# Substitutions in a minibinder against a bacterial DUF1844 domain-containing protein

Target sequence: MAEETPKQQAQATVYELILYAFNLLTGYAWQAMGYVVNPATGKTEVNLEEAKIAIDCADFLAGKLGDHVEPEVRKEVERVLRDLKLNYVSRSAEASKEA

Starting binder, 90 residues: SFAVQLVVAQHKQFRLNIRIARQAMKDIEKNGDPDEKAKLQYLHPVRLSYLILRSTARRLASPEFLDAVKKELRKQGEDVEFFERVVNSN

Modelled complex:
Amino acid sequence: MAEETPKQQAQATVYELILYAFNLLTGYAWQAMGYVVNPATGKTEVNLEEAKIAIDCADFLAGKLGDHVEPEVRKEVERVLRDLKLNYVSRSAEASKEA
Amino acid sequence: SFAVQLVVAQHKQFRLNIRIARQAMKDIEKNGDPDEKAKLQYLHPVRLSYLILRSTARRLASPEFLDAVKKELRKQGEDVEFFERVVNSN
Repeated sequence: MAEETPKQQAQATVYELILYAFNLLTGYAWQAMGYVVNPATGKTEVNLEEAKIAIDCADFLAGKLGDHVEPEVRKEVERVLRDLKLNYVSRSAEASKEA
Repeated sequence: SFAVQLVVAQHKQFRLNIRIARQAMKDIEKNGDPDEKAKLQYLHPVRLSYLILRSTARRLASPEFLDAVKKELRKQGEDVEFFERVVNSN
């Protein structure tokens, strides 16, 4: 068991937690749009309601990051959100045609 | 500590995303060429989890912190050398 030292350094911030949660939600969104297999089932399944919830939550979390994260990380977060939203619109249009 | 466990979790997520992407690419190669859209979707989780892990580990880096992360990775049977390559990457 490691003991604390007198010179313990900075702890994880809420922004690292937000980044971790963001990664989980966006990973699920890709699965829920049927683009990535669900690793637990080995199958692709589409659930656009859950995809939208995951994207909306990820979007809200990303809005809290600002300059608290590296510019390269912030740019990638923004890029992922943009691509998720575009693919959601496209996927929703496909579902409407099949109806 | 919580910070150590967070970085270990980030490492495991990055590794999982790599495995998913590698298997998906192997399946696509057997059945035909993937389109650009499908490739990007597999790469997004990989690149994002890489950047998150690297950024977090580097911000918290000290010899003591990194040793604690490596010790926990070994305890969980994770690849310590892979983690070191991420921390030292460009």

The site is largely helical. One stretch of the target presents Glu16, Leu17, Leu19, Tyr20, Phe22, Asn23 and Trp30, and another the acidic Glu72, Glu76 and Asp83. Target loops around Ala12 and Tyr35 flank them, and the binder approaches with its first two helices.

All structures and outcomes here come from prediction, not from an assay. Each step is compared with the parent sequence, the best design up to that point. Residues belong to the binder unless marked as the target's.

## Step 1

Phe2Val, Leu6Lys and Thr56Arg are made together. Phe2 lies against target Ala12 and Leu17, Leu6 against target Glu16 and Tyr20, and Thr56 against target Glu16.

The variant comes out far behind in the prediction. The pose shifts, leaving Val2 and Lys6 with only glancing contacts, although Arg56 forms a salt bridge with target Glu16. The new charge pair probably cannot replace the lost hydrophobic contact of the first helix.

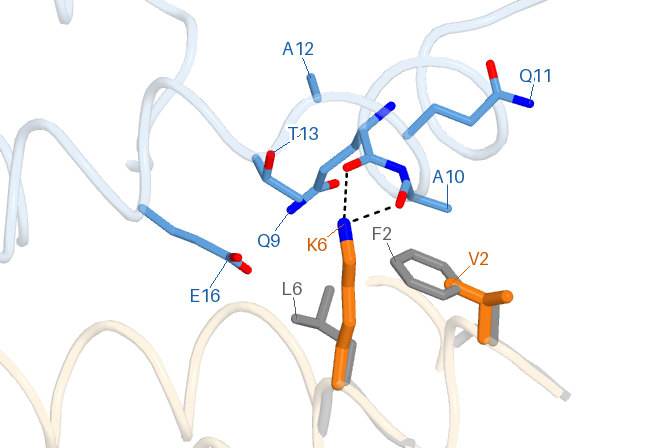
Leu6Lys and Phe2Val near target Ala10, Thr13 and Glu16, with the old binder laid onto the new pose, old side chains gray, new ones orange and target residues blue. The close-ups each come from a single predicted structure, whose polar contacts are dashed; only those that persist from model to model count as bonds in the text.

## Step 2

This step combines Asn17Phe, Arg54Ser and Leu60Met. Asn17 grazes target Asn23, Arg54 forms a salt bridge with target Glu72, and Leu60 covers target Ala10, Gln11 and Ala12.

The calculation strongly disfavors the set. Phe17 reaches target Gly27, but Ser54 has no stable partner and Met60 retains only target Gln11. The lost salt bridge and the thinner contact at position 60 are both plausible causes.

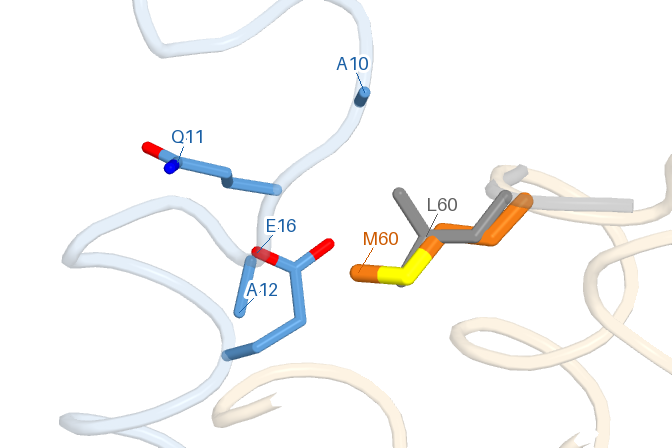
Leu60Met beside target Ala10, Gln11, Ala12 and Glu16.

## Step 3

The substitutions are Lys37Arg, Arg47Lys and Arg59Phe. Lys37 touches target Tyr35, and Arg47 pairs with target Glu72 and Glu76. Arg59 makes a salt bridge to target Glu16 and a hydrogen bond to the backbone of target Gln11.

Together they are predicted to diminish binding. Arg37 loses its contact, Lys47 pairs with target Glu76 alone, and Phe59 rests on target Glu16 without either polar bond. Arginine can engage two partners through its broad guanidinium group, which may explain the cost of replacing it.

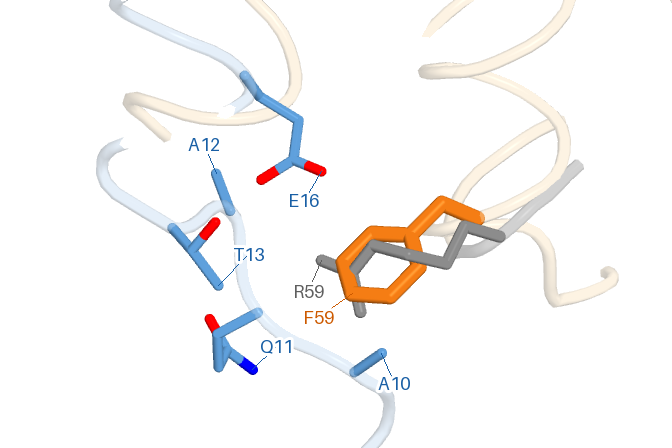
Arg59Phe with target Gln11, Ala12 and Glu16.

## Step 4

Gln13Arg accompanies His44Leu and Leu48Phe. Gln13 brushes target Asn23 and Leu24. His44 contacts target Trp30, Val80 and Asp83, hydrogen bonding to the last, while Leu48 meets target Phe22, Asn23 and Glu76.

The prediction is essentially unchanged. Arg13 settles against target Leu24, Leu44 lies along target Arg79 and Asp83 without the hydrogen bond, and Phe48 adds target Val77. Gains and losses may cancel, or each may be small.

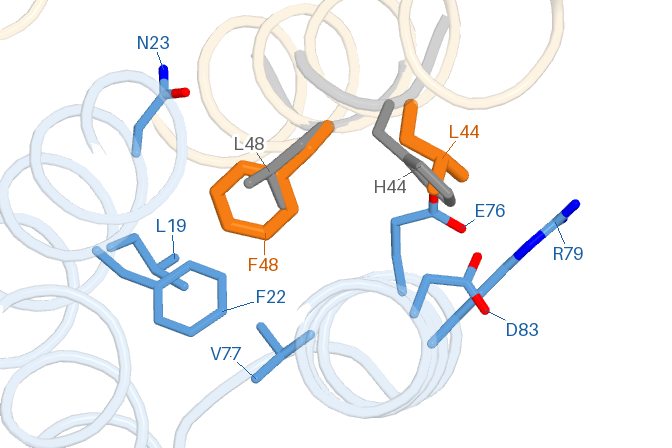
Leu48Phe and His44Leu among target Phe22, Asn23, Glu76, Val77, Arg79 and Asp83.

## Step 5

Ile52Tyr, Thr56Leu and Ser62Gln enter together. Ile52 sits against target Leu19 and Asn23, Thr56 touches target Glu16, and Ser62, in a loop, has no lasting target contact.

The calculation disfavors this variant by a wide margin. It cannot place the binder reliably, so no new contacts can be assigned. Larger side chains at 52 and 56 may crowd the interface, but this remains conjecture.

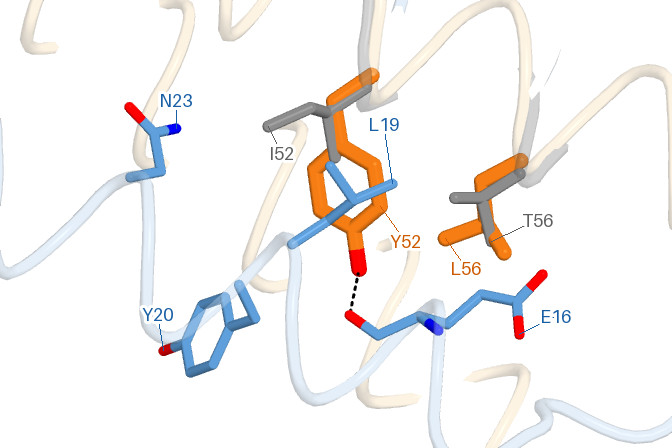
Ile52Tyr and Thr56Leu with target Glu16, Leu19, Tyr20 and Asn23.

## Step 6

Leu6Ala shortens the first-helix side chain that lies across target Glu16 and Tyr20.

This single substitution is predicted to diminish binding sharply. Ala6 no longer holds any target contact, and Leu48 loses target Asn23, although a few contacts appear around target Tyr35 to Pro39. Leucine probably anchors the helix by burying nonpolar surface against the tyrosine ring, so its loss may also account for much of step 1.

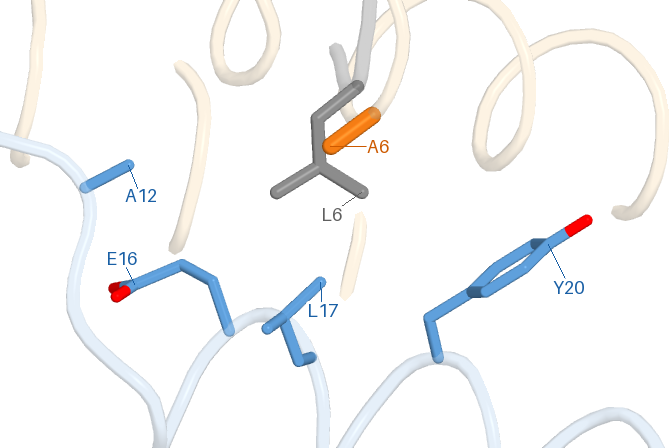
Leu6Ala facing target Glu16, Leu17 and Tyr20.

## Step 7

Gln10Met, Ser55Ala and Val87Leu form the next set. Gln10 only skims target Glu16 and Tyr20, Ser55 hydrogen bonds to target Glu70, and Val87, in the fourth helix, makes no consistent target contact.

The variant comes out ahead in the prediction and becomes the parent sequence, carrying all three substitutions forward. Met10 fits against target Glu16 and Tyr20, Ala55 gives up the hydrogen bond, and Leu87 stays off the interface. Tyr42 also gains contact with target Tyr35, including a backbone hydrogen bond. Fuller coverage of target Tyr20 is one possible reason, and alanine's preference for helices is another, but no substitution is isolated.

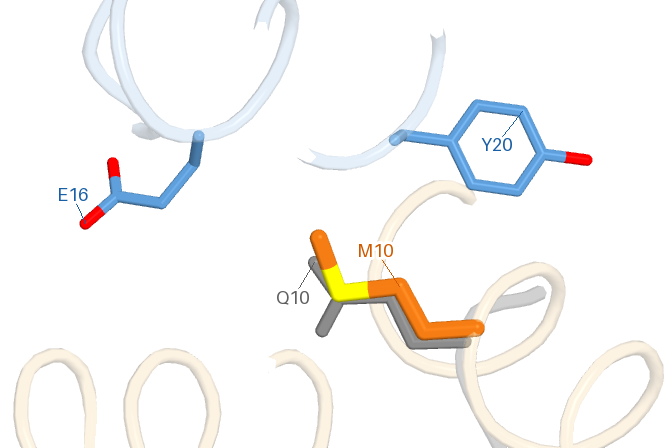
Gln10Met beside target Glu16 and Tyr20.

## Step 8

Phe2Trp enlarges the ring that rests on target Ala12 and Leu17.

The calculation has no clear preference. Trp2 keeps both partners, with minor changes nearby, suggesting that phenylalanine already covers the useful surface.

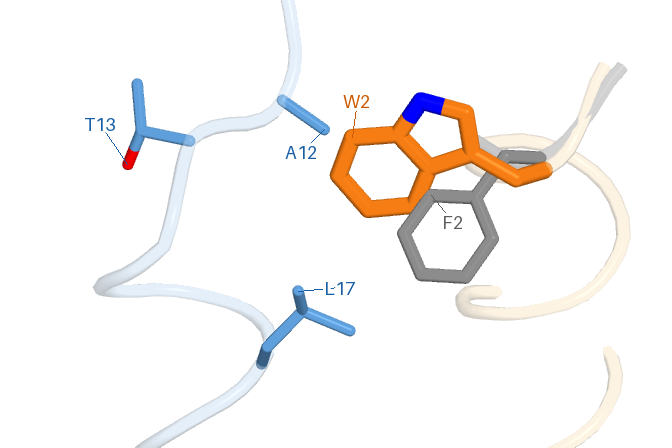
Phe2Trp with target Ala12, Thr13 and Leu17.

## Step 9

Ala9Met lengthens a small side chain that touches target Tyr20.

Predicted binding stays about level. Met9 contacts the same tyrosine and gains no other partner, while His44 loses target Trp30. The extra length appears to be accommodated without being useful.

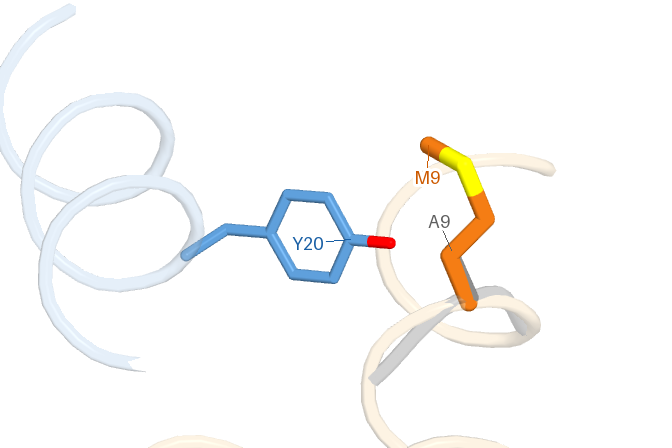
Ala9Met next to target Tyr20.

## Step 10

Arg59Thr replaces the residue that links the target's Glu16 side chain and Gln11 backbone.

The calculation disfavors it. Thr59 hardly reaches target Glu16, and both the salt bridge and the hydrogen bond disappear. Since Phe59 also lacks these bonds in step 3, the position probably needs a long, positively charged donor.

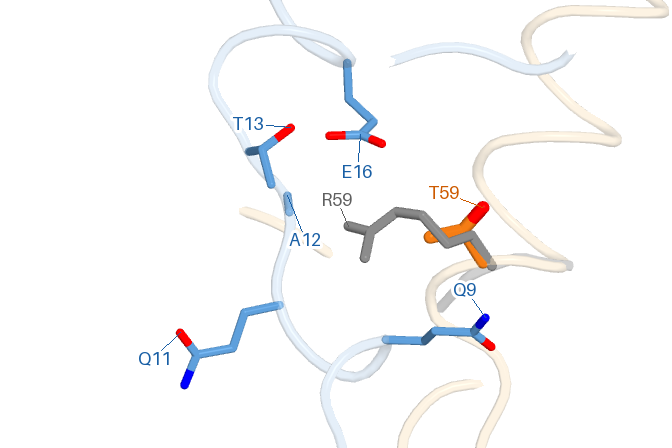
Arg59Thr near target Gln11, Thr13 and Glu16.

## Step 11

Ile52Leu moves the branch point of the side chain in contact with target Leu19 and Asn23.

This variant comes out behind in the prediction. Leu52 keeps both partners, although the distant Tyr42 loses its side-chain contact with target Tyr35. The contacts offer no clear explanation; isoleucine's shape may simply fit better.

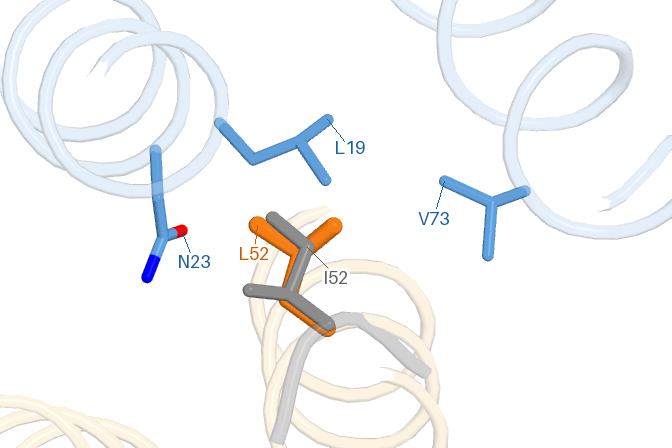
Ile52Leu with target Leu19, Asn23 and Val73.

## Step 12

Leu16Ala is combined with Asn31Asp and Thr56Val. Leu16 touches target Pro39, Asn31 has no regular partner on the target, and Thr56 adjoins target Glu16.

The variant and the parent sequence are roughly even in the prediction. Ala16 loses the proline contact, Asp31 remains unengaged, and Val56 keeps target Glu16. Valine is close to threonine in size and shape, which may be why it is tolerated here.

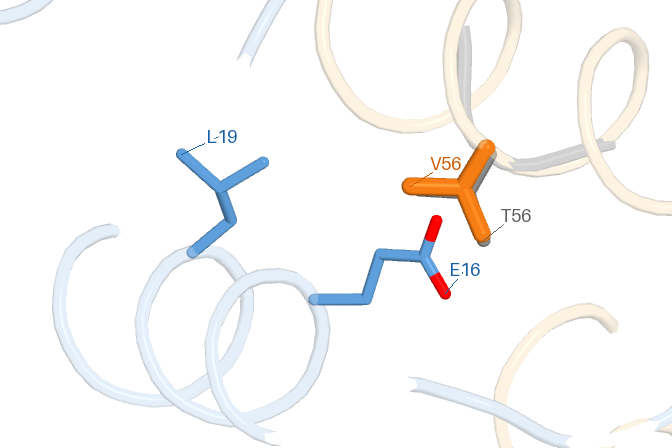
Thr56Val beside target Glu16 and Leu19.

## Step 13

Phe2Tyr, Ala3Leu and Leu60Phe all face the target's N-terminal region. Phe2 contacts target Ala12 and Leu17, Ala3 target Gln11, and Leu60 target Ala10 and Gln11.

The combination is predicted to diminish binding. Tyr2 retains only target Leu17, Leu3 loses its contact, and Phe60 moves to target Ala12 and Glu16. Arg59 also loses its hydrogen bond to the target Gln11 backbone. The added bulk may displace this loop, though no one substitution can be blamed.

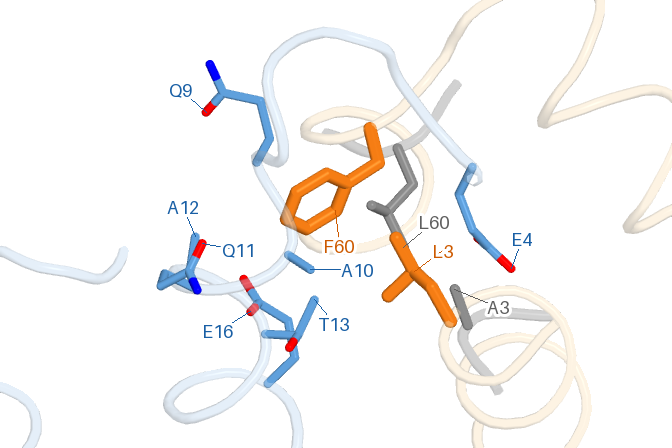
Leu60Phe and Ala3Leu around target Ala10, Gln11, Ala12 and Glu16.

## Step 14

Ala9Ser, Leu48Phe and Phe65Tyr are introduced. Ala9 touches target Tyr20, Leu48 meets target Phe22, Asn23 and Glu76, and Phe65, in the third helix, touches target Ala10.

The set is disfavored by the calculation. All three positions keep their partners and Phe48 again adds target Val77, but Arg47 loses its salt bridge to target Glu72. That loss, or the new hydroxyl groups beside nonpolar surfaces, could be responsible. Phe48 also appears in the neutral step 4, so its own effect is unresolved.

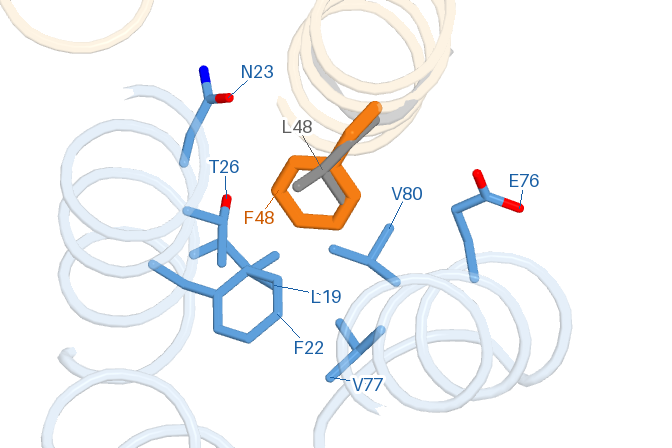
Leu48Phe among target Phe22, Asn23, Glu76 and Val77.

## Step 15

Tyr42Phe removes the hydroxyl from a residue that contacts target Tyr35 and Val36 and hydrogen bonds to the former's backbone.

The prediction scarcely moves. Phe42 keeps only a light contact with target Val36, so the hydrogen bond seems to contribute little.

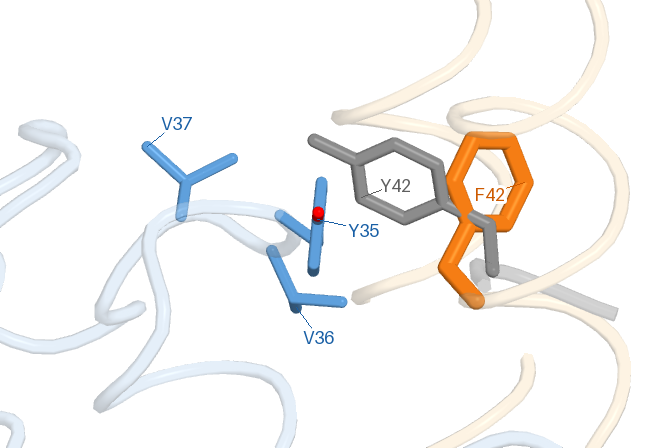
Tyr42Phe by target Tyr35, Val36 and Val37.

## Step 16

Pro45Leu replaces a proline within the second helix that rests against target Trp30.

The substitution is predicted to boost binding and joins the parent sequence. Leu45 contacts target Thr26 and Val80. Along the first helix, Asn17 gains a hydrogen bond to target Asn23, Ile20 reaches target Val36 and Gln23 reaches target Val37, while Gln41 and Tyr42 release target Tyr35. Leucine probably fills space between two target helices. It also restores a backbone hydrogen-bond donor that proline lacks, which may regularize the binder's helix.

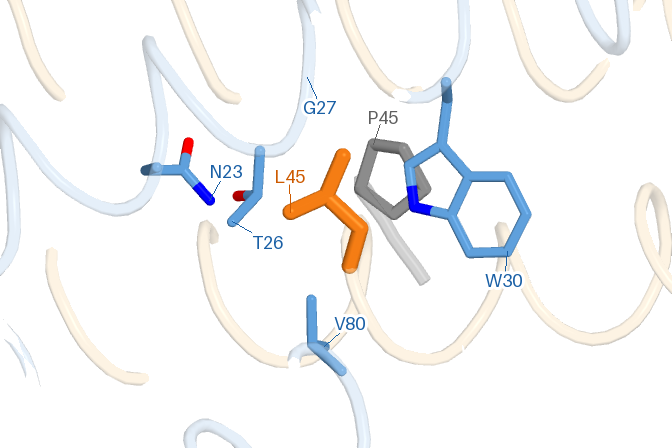
Pro45Leu with target Thr26, Trp30 and Val80.

## Step 17

Met10His puts a polar ring in place of the methionine lying against target Glu16 and Tyr20.

The calculation favors neither version, and Met10 stays. His10 keeps the tyrosine contact and hydrogen bonds to the target Glu16 backbone. Covering the tyrosine may matter more than which of these side chains does so.

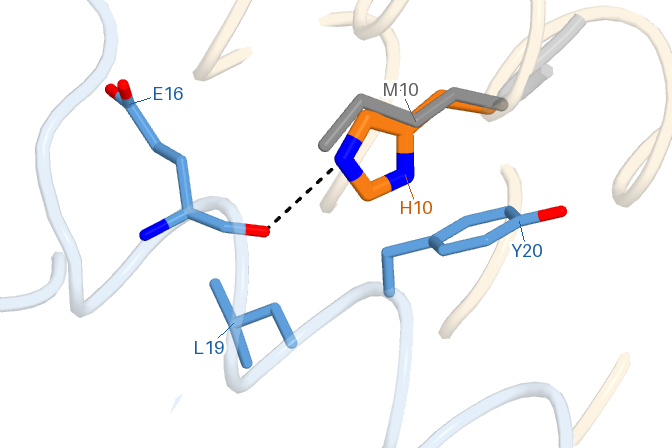
Met10His beside target Glu16, Leu19 and Tyr20.

## The final design

The best design is the product of step 16: SFAVQLVVAMHKQFRLNIRIARQAMKDIEKNGDPDEKAKLQYLHLVRLSYLILRATARRLASPEFLDAVKKELRKQGEDVEFFERVLNSN

It carries Gln10Met, Ser55Ala, Val87Leu and Pro45Leu. It comes out far ahead of the starting binder in the prediction, with a confidently modelled interface.

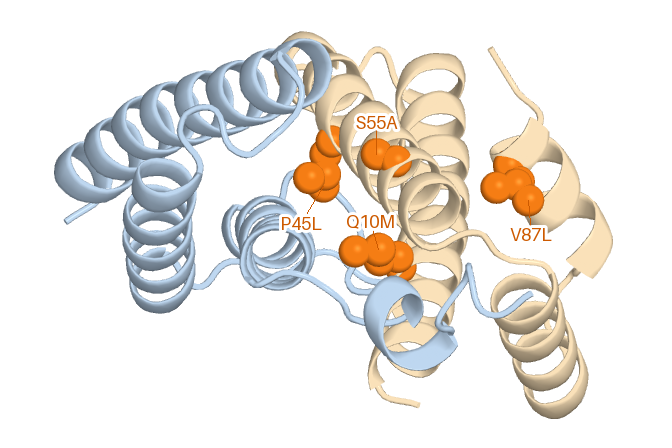
The final complex, with the target pale blue, the binder pale orange and side chains that differ from the start as orange spheres.

## What the predictions favor for this target

On the first helix, the predictions favor a substantial hydrophobic side chain, Leu6, against target Glu16, Leu17 and Tyr20. Methionine or histidine at position 10 covers the same tyrosine, and phenylalanine or tryptophan at position 2 suits target Ala12 and Leu17. Extra bulk at 2 or 9 brings no predicted gain.

On the second helix, they favor leucine over proline at 45, facing target Thr26 and Val80, and isoleucine over leucine at 52, facing target Leu19 and Asn23. Arg59 supplies both charge and a hydrogen bond for target Glu16 and Gln11. Arg47 and Arg54 complement target Glu72 and Glu76 and appear worth keeping, although they are only replaced in combination. The Tyr42 hydroxyl appears dispensable.

The clearest changes to avoid are shortening Leu6, removing Arg59 and reshaping Ile52. Grouped substitutions also suggest caution with larger side chains at 52 and 56, and with crowding the target's Ala10 to Ala12 region from positions 3 and 60.